# Designing a minibinder against a DNA mismatch endonuclease

A tryptophan on one of the target's helices gave this binding site its character, forming an aromatic patch with several other rings. The target was the DNA mismatch endonuclease (patch repair protein) from Actinomycetes, and the binder had 66 residues and three helices.

Target sequence: MALLSNESWASSEHARATMRANRSRDTRPELLVRRELHRRGRRFRVNLRPLADDRRRTVDIAFTRLKLVVHIDGCFWHGCPDHFVPPKTNPEYWKQKIARNQQRDLDTDQRLRSAGWTVLRFWEHEAPMSVVEGVEAQIRRMETRITRR

Starting binder: DDEFLEDMKMYIVSKLGGDKLSEKQVKKILKKFKKFVKKQKKKSKSDDPFSDSEKMNLLVEFVDSL

Predicted complex (target, then binder):
Amino acid sequence: MALLSNESWASSEHARATMRANRSRDTRPELLVRRELHRRGRRFRVNLRPLADDRRRTVDIAFTRLKLVVHIDGCFWHGCPDHFVPPKTNPEYWKQKIARNQQRDLDTDQRLRSAGWTVLRFWEHEAPMSVVEGVEAQIRRMETRITRR
Amino acid sequence: DDEFLEDMKMYIVSKLGGDKLSEKQVKKILKKFKKFVKKQKKKSKSDDPFSDSEKMNLLVEFVDSL
């Protein structure tokens, strides 16, 4: 065993880095976004069901005073063009399921916009801080319009 | 939600069912998934419940790790 101490140290440091990375990967992207928005002093509702005609439609984050909705879409369930891979079995079932989910998303967003909401959608694969910055930029735009009145 | 449960079952069968999973085996996997979700909830240290979207993403992670 050449340089057991060196190999052991490097292996241990790599293993600790992997464990730290796995913990970071285990923290859900939606939760990371909510935590950072909350740390910045933002107030919002989570898992709001704003559509009276379909109470099963949940929005991930809602700023009710601003009428701003933010969705963070799972790459599998919403058909991310970069990351969706259908399961090997039942691929036509999954293609149809994902297409129905995407149509449901479009319908939900249209209904929200008709009710005066602004709607943002992000993928879960987007960096949480980039998502937060996008939300903050939208909030600032909406607050600027309100302040001018 | 019957659609949510059916989506979970179908994902399990589609990813693992190359060997034809029984309904009993699917139920066992779902029970293990519920335990996994509880562990993830404790790790999150958040009072907010997981959304259905978050649970579905956790299902993908759990099943793909088997």
């Amino acid at each position: 065993m050449a340089l057991l101490s060196n190999e052991s140290w490097a292996s241990s440091e790599h293993a600790r880095a992997t464990m730290r990375a796995n913990r970071s990967r285990d923290t859900r992207p939606e939760l990371l976004v909510r935590r950072e928005l909350h740390r910045r002093g933002r107030r919002f509702r989570v898992n709001l069901r704003p559509l009276a005609d379909d109470r099963r439609r949940t929005v991930d984050i809602a700023f009710t005073r601003l009428k701003l909705v933010v969705h963070i879409d799972g790459c599998f369930w919403h058909g991310c063009p970069d990351h969706f891979v259908p399961p090997k079995t039942n691929p036509e079932y999954w293609k149809q399921k994902i297409a129905r989910n995407q149509q449901r998303d479009l319908d939900t967003d249209q209904r929200l916009r008709s009710a005066g909401w602004t709607v943002l959608r992000f993928w879960e694969h987007e960096a949480p801080m980039s998502v937060v910055e996008g939300v903050e930029a939208q909030i600032r735009r909406m607050e600027t319009r309100i302040t001018r009145r | 939600d019957d659609e949510f449960l059916e989506d979970m079952k179908m994902y399990i069968v589609s990813k693992l069912g190359g060997d034809k999973l029984s309904e009993k085996q699917v139920k066992k996997i779902l029970k293990k998934f519920k335990k996994f979700v509880k562990k993830q909830k404790k790790k999150s240290k958040s009072d907010d419940p997981f959304s259905d979207s978050e649970k579905m993403n956790l299902l993908v992670e759990f099943v793909d790790s088997l």

That tryptophan, W77, met D7 and Y11 from binder helix 1, and M56 and V60 from helix 3. Target F76, Y93 and W94 completed the patch, while target R28, E30 and R34 presented a charged surface to helix 3 and the preceding loop.

All structures and binding effects here were computed rather than measured, and may be mistaken. Each round changed the best binder so far, called the reference, and was compared with it.

## Round 1: M10E + Q40E

M10E + Q40E was far inferior by the score and was discarded. In helix 1, M10 had rested against target N90, Y93 and W94, whereas Q40 in helix 2 had only grazed target R28. The variant could not be placed reliably. Putting a charge among aromatic rings was a plausible cause, although neither change was isolated.

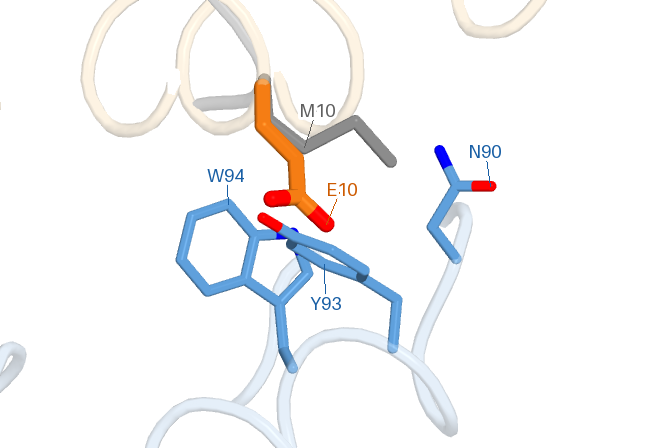
M10E overlaid on the earlier pose, with the old side chain gray, the new one orange, and target N90, Y93 and W94 blue. Dashes in these pictures mark polar contacts in a single prediction; the text follows the consensus of the predictions, so the two can differ.

## Round 2: D7E + L59D

The predicted effect of D7E + L59D was strongly negative, so the reference stayed. D7 in helix 1 had lain against target W77 and formed a salt bridge with K97; L59 in helix 3 had brushed W77. No dependable binding arrangement emerged. Either lengthening the acid or charging a hydrophobic position could have been responsible.

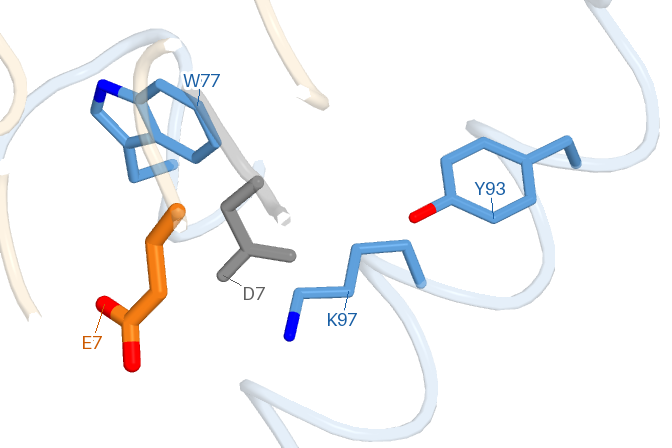
D7E overlaid on the earlier pose, beside target W77, Y93 and K97.

## Round 3: Q40E + K45G

Q40E + K45G was superior by the score and became the reference. E40 turned a marginal contact with target R28 into a salt bridge, while the loop glycine removed a lysine near target R35. Both changes plausibly suited these positive arginines, and new hydrogen bonds appeared elsewhere, including binder S53 to target D60. With Q40E tolerated here, M10E became the likelier culprit in round 1.

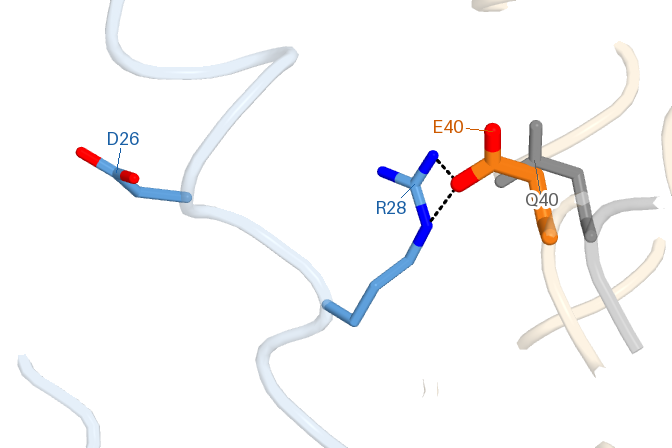
Q40E with target D26 and R28.

## Round 4: D52E + N57S

D52E + N57S was about level by the score and was not kept. In helix 3, E52 preserved a backbone hydrogen bond to target N47, adding a salt bridge with R49 and a hydrogen bond to T58. Binder S57 hydrogen-bonded to target E124. These extra polar contacts brought no net predicted gain.

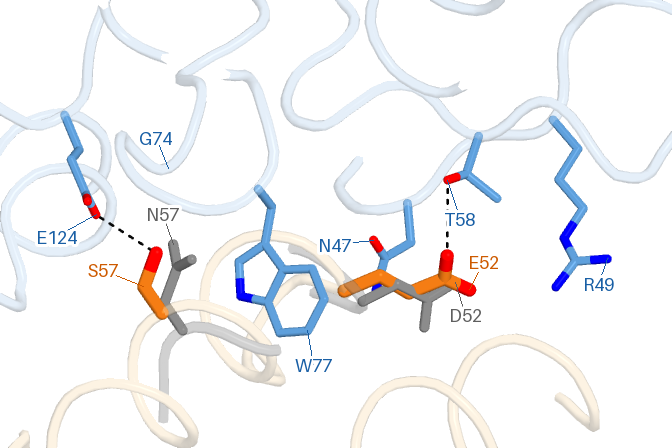
D52E + N57S with target N47, R49, T58, G74, W77 and E124.

## Round 5: E54Q

E54Q had a roughly neutral predicted effect, leaving the reference in place. In helix 3, E54 had formed a salt bridge with target R34 but sat close to the like-charged E30. Glutamine hydrogen-bonded to E30 instead, and the binder shifted, bringing its F4 against target W77. Relief from repulsion may have been offset by the lost salt bridge.

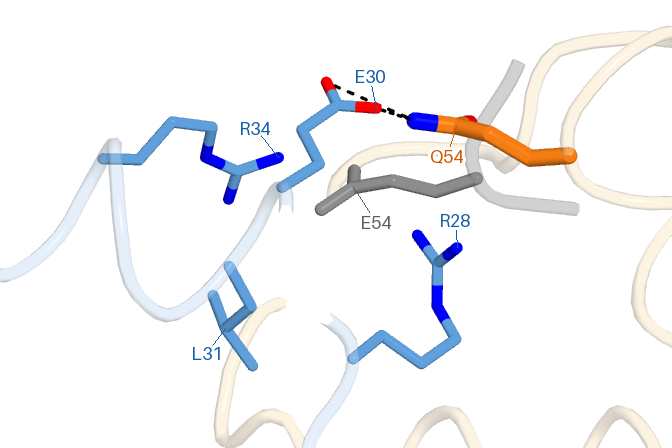
E54Q with target R28, E30, L31 and R34.

## Round 6: S53M + L59I

By the score, S53M + L59I was inferior, and it was dropped. In helix 3, the hydrogen bond from S53 to target D60 gave way to glancing methionine contacts, while I59 settled against target W77. The binder adopted a different pose, perhaps because a long nonpolar side chain fitted poorly where a small hydroxyl had been.

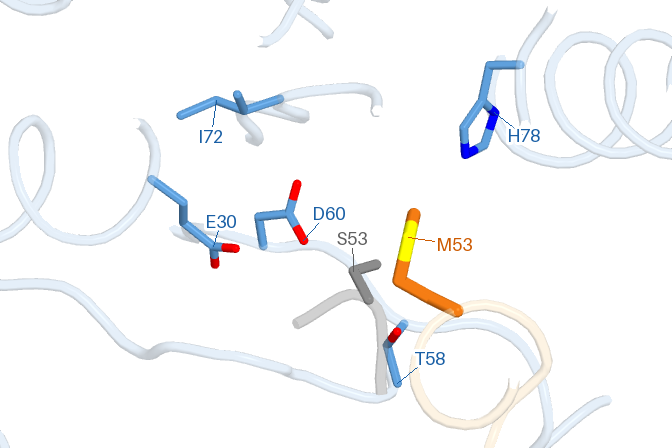
S53M with target E30, T58, D60, I72 and H78.

## Round 7: D7L

D7L had a large negative predicted effect and was rejected. Leucine roughly preserved the shape of aspartate but could not form its salt bridge with target K97, and the binder's placement became uncertain. Hydrophobicity beside target W77 apparently could not substitute for the carboxylate.

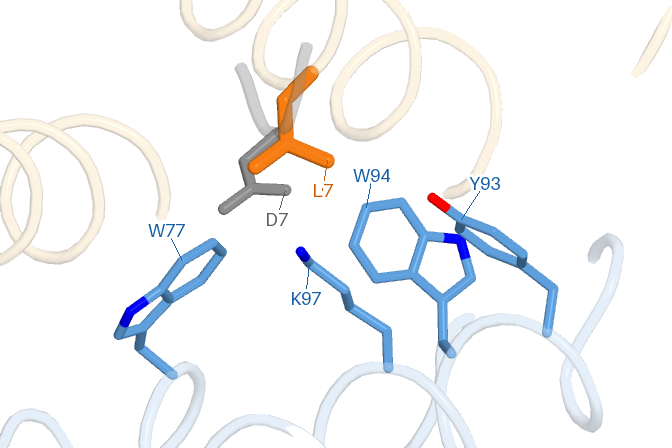
D7L overlaid on the earlier pose, beside target W77, Y93, W94 and K97.

## Round 8: N57S

For N57S alone, the predicted effect was positive, and the change was carried forward. In the reference, N57 had only skimmed target G74, W77 and E124. Serine made a hydrogen bond to E124, suggesting that its short hydroxyl side chain fitted that carboxylate better. D52E may therefore have masked this benefit in round 4.

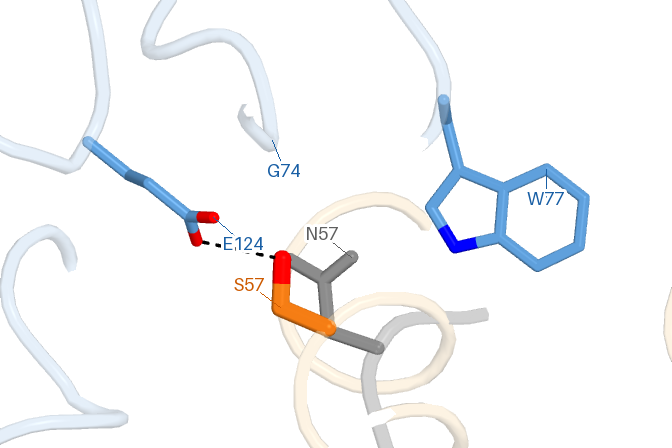
N57S with target G74, W77 and E124.

## Round 9: D64A

D64A left the score essentially unchanged and was not adopted. Near the end of helix 3, neither side chain made lasting contact with the target. A distant backbone hydrogen bond from binder S14 to target T89 disappeared without evident cost.

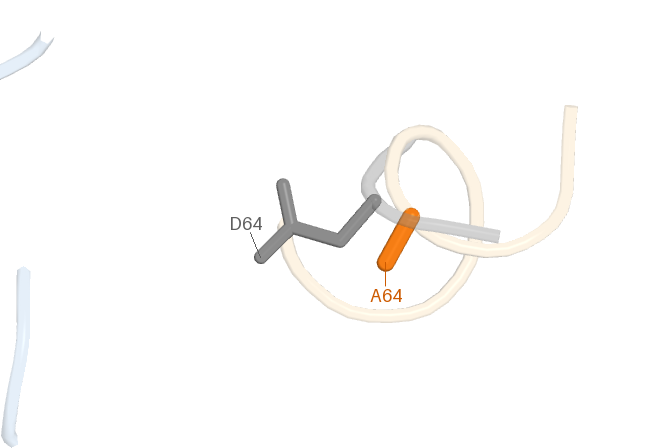
D64A, with no target residue close enough to draw.

## Round 10: S46V + E54Q

S46V + E54Q proved superior by the score and became the new reference. In the loop, valine packed against target L31, which serine had scarcely reached. Q54 again traded the salt bridge with target R34 for a hydrogen bond to E30. The binder shifted, with its F4 meeting target W77 and its D7 hydrogen-bonding to target Y93.

Since E54Q alone had been neutral, the hydrophobic valine contact may have tipped the balance. However, S46V was never tested alone, and S57 was now present too.

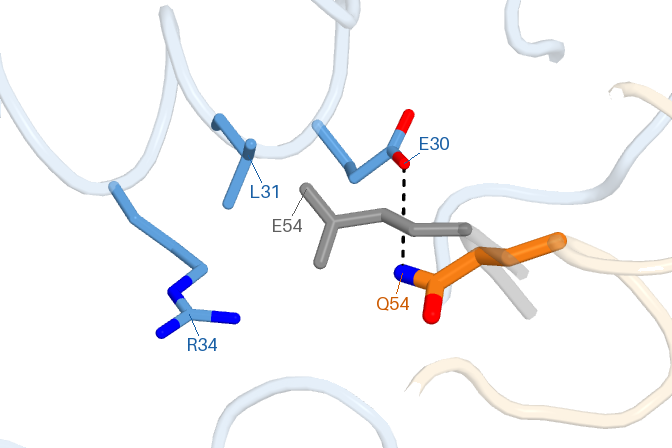
E54Q with target E30, L31 and R34.

## Round 11: S53A + E61Q

The predicted effect of S53A + E61Q was negative, and neither change was kept. By now, S53 hydrogen-bonded to target H78 and the backbone of G74; alanine retained only the contact with W77. Farther along helix 3, Q61 gave up a salt bridge with target R28, and binder E40 and D48 lost their salt bridges too. Removing either the hydroxyl or the charge could have mattered.

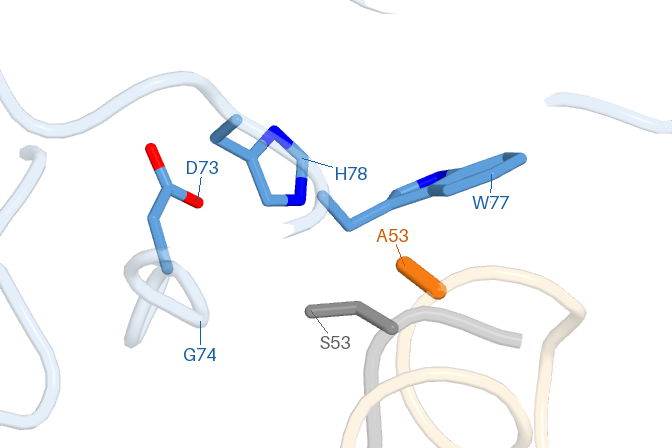
S53A with target D73, G74, W77 and H78.

## Round 12: E61D

E61D was comparable by the score, so the reference stood. The shorter acid still paired with target R28, although binder E40 lost its own bridge to that arginine. Alongside round 11, this suggested that charge mattered more than length at position 61.

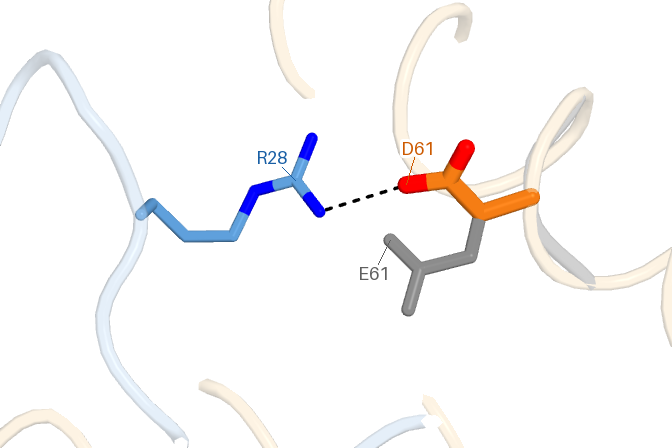
E61D beside target R28, with the old binder overlaid on the new pose.

## Round 13: E3P + D48K

E3P + D48K was far inferior by the score and was set aside. E3 in helix 1 had paired with target K97, while D48 in the loop had paired with target R34 and hydrogen-bonded to N47. No trustworthy pose remained. Proline could have disturbed the helix as well as removing a charge, and lysine could have repelled R34.

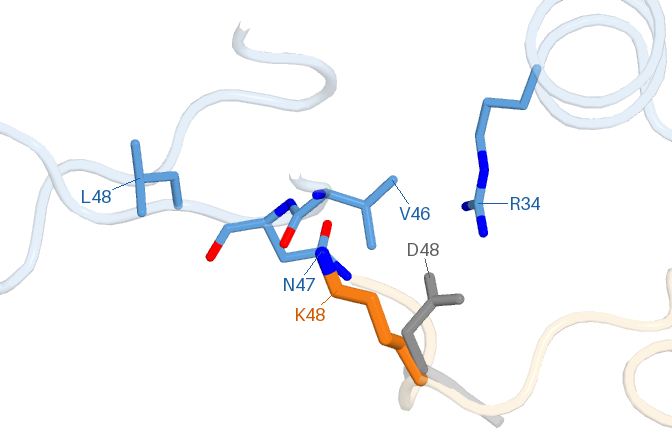
D48K overlaid on the earlier pose, beside target R34, V46, N47 and L48.

## Round 14: S14A + Q54E

A strongly negative predicted effect ruled out S14A + Q54E. S14 in helix 1 had hydrogen-bonded to target T89, N90 and W94, but alanine merely rested on P87. Glutamate at binder position 54 restored the like-charge encounter with target E30. Because exchanging glutamate and glutamine had been neutral in round 5, the lost serine network seemed the likelier cause, though it was not isolated.

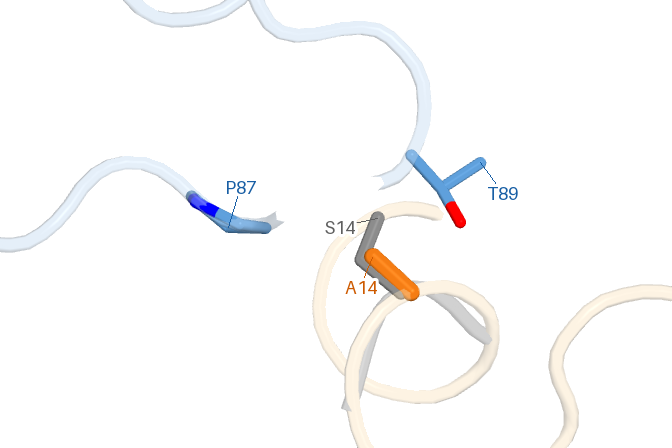
S14A beside target P87 and T89, with the old binder overlaid on the new pose.

## Round 15: E6I + V60W

E6I + V60W came out inferior by the score and was not retained. Position 6 in helix 1 hardly reached target Y93 with either side chain. In helix 3, V60 had sat against target F76, whereas tryptophan only brushed it. The large ring may have fitted this spot less well than compact valine.

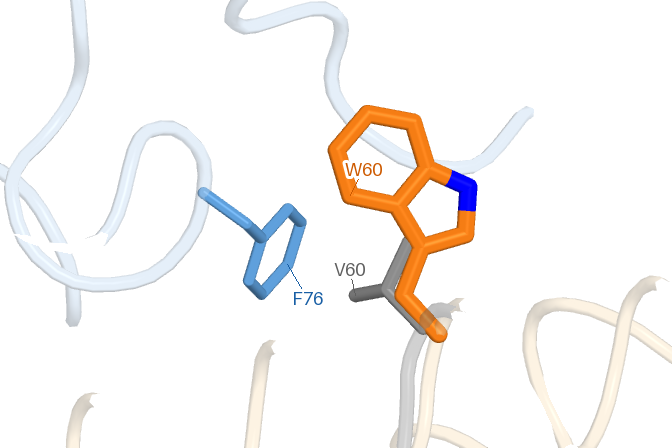
V60W with target F76.

## Round 16: L58F

With L58F, the predicted effect was about neutral, and leucine stayed. Both side chains lay against target R28 from helix 3. An arginine can support aliphatic or aromatic packing, and the ring apparently offered no advantage.

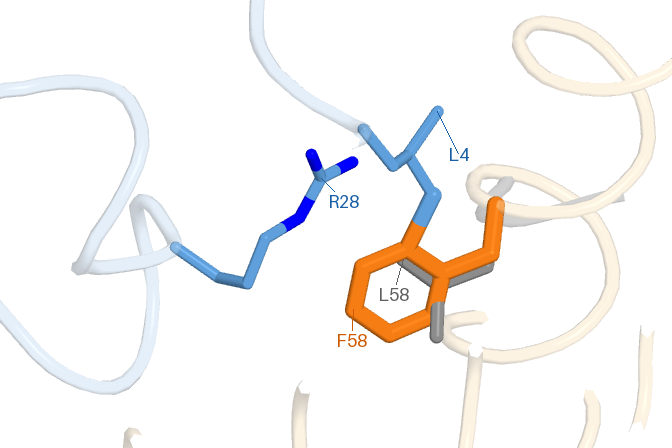
L58F beside target L4 and R28, with the old binder overlaid on the new pose.

## Round 17: Q54R + V60F

Q54R + V60F had a negative predicted effect and was dropped. R54 abandoned target E30 for the backbone of T27, bringing positive charge close to R28, and binder L58 and E61 lost their contacts with that arginine. Binder F60 touched target R23 instead of F76. Repulsion, excess bulk at position 60, or both could have contributed.

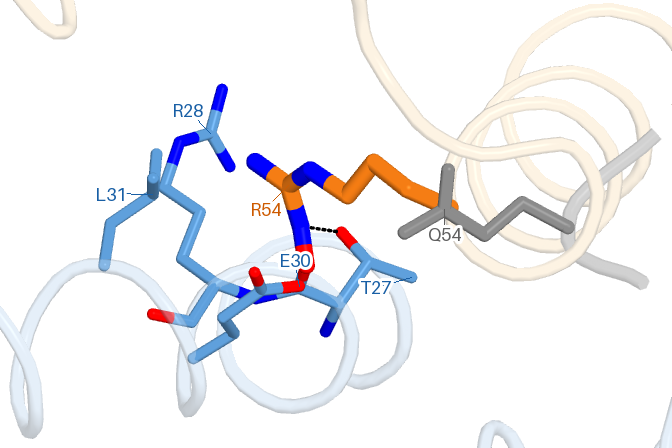
Q54R with target T27, R28, E30 and L31.

## Round 18: D7G

By the score, D7G was far inferior, so aspartate remained. Glycine removed the side chain that had touched target W77, hydrogen-bonded to Y93 and paired with K97, and the complex could no longer be modelled with confidence. Glycine may also have loosened helix 1, but the similar result with leucine pointed to a need for aspartate's interactions.

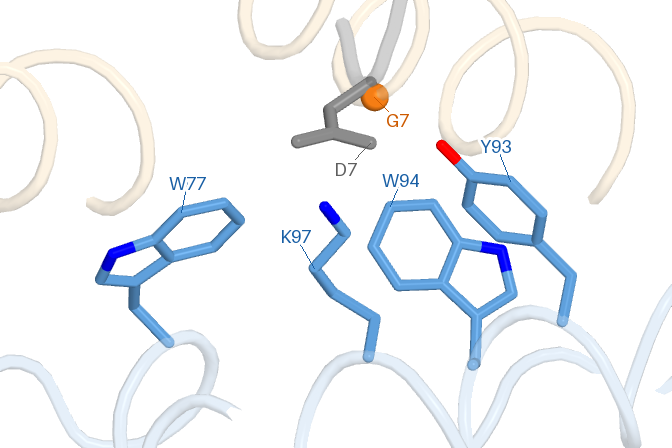
D7G overlaid on the earlier pose, beside target W77, Y93, W94 and K97.

## The final design

The best design came from round 10 and carried Q40E + K45G + S46V + E54Q + N57S. It was far superior to the start by the score, with a confidently predicted interface.

Final binder: DDEFLEDMKMYIVSKLGGDKLSEKQVKKILKKFKKFVKKEKKKSGVDDPFSDSQKMSLLVEFVDSL

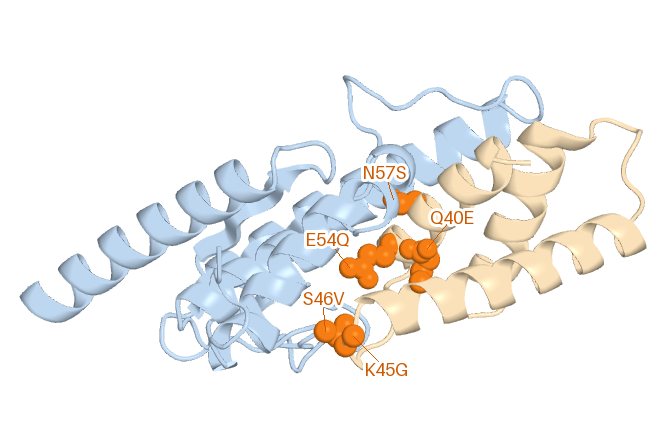
The final complex, with the target pale blue, the binder pale orange, and side chains that differ from the start as orange spheres.

## What this target wanted from a binder

On helix 1, the predictions favored aspartate at position 7 for target K97 and Y93, hydrophobic M10 and aromatic Y11 against target W94, and a small hydroxyl at 14 for the target's T89 and N90 loop. The evidence was clearest for D7, which was changed in isolation.

On helix 3, they favored serines at 53 and 57, facing target H78 and E124, and neutral glutamine at 54 beside target E30, at least together with a loop valine at 46 against target L31. Binder M56 and a compact V60 covered target F76. Acids at 40, 48 and 61 complemented target R28 and R34, while position 58 accepted leucine or phenylalanine.

The predictions argued against replacing D7. More tentatively, because these changes came in pairs, they disfavored a charge at 10, loss of the hydroxyl at 14 or 53, large rings at 60, and positive side chains facing the target's arginines.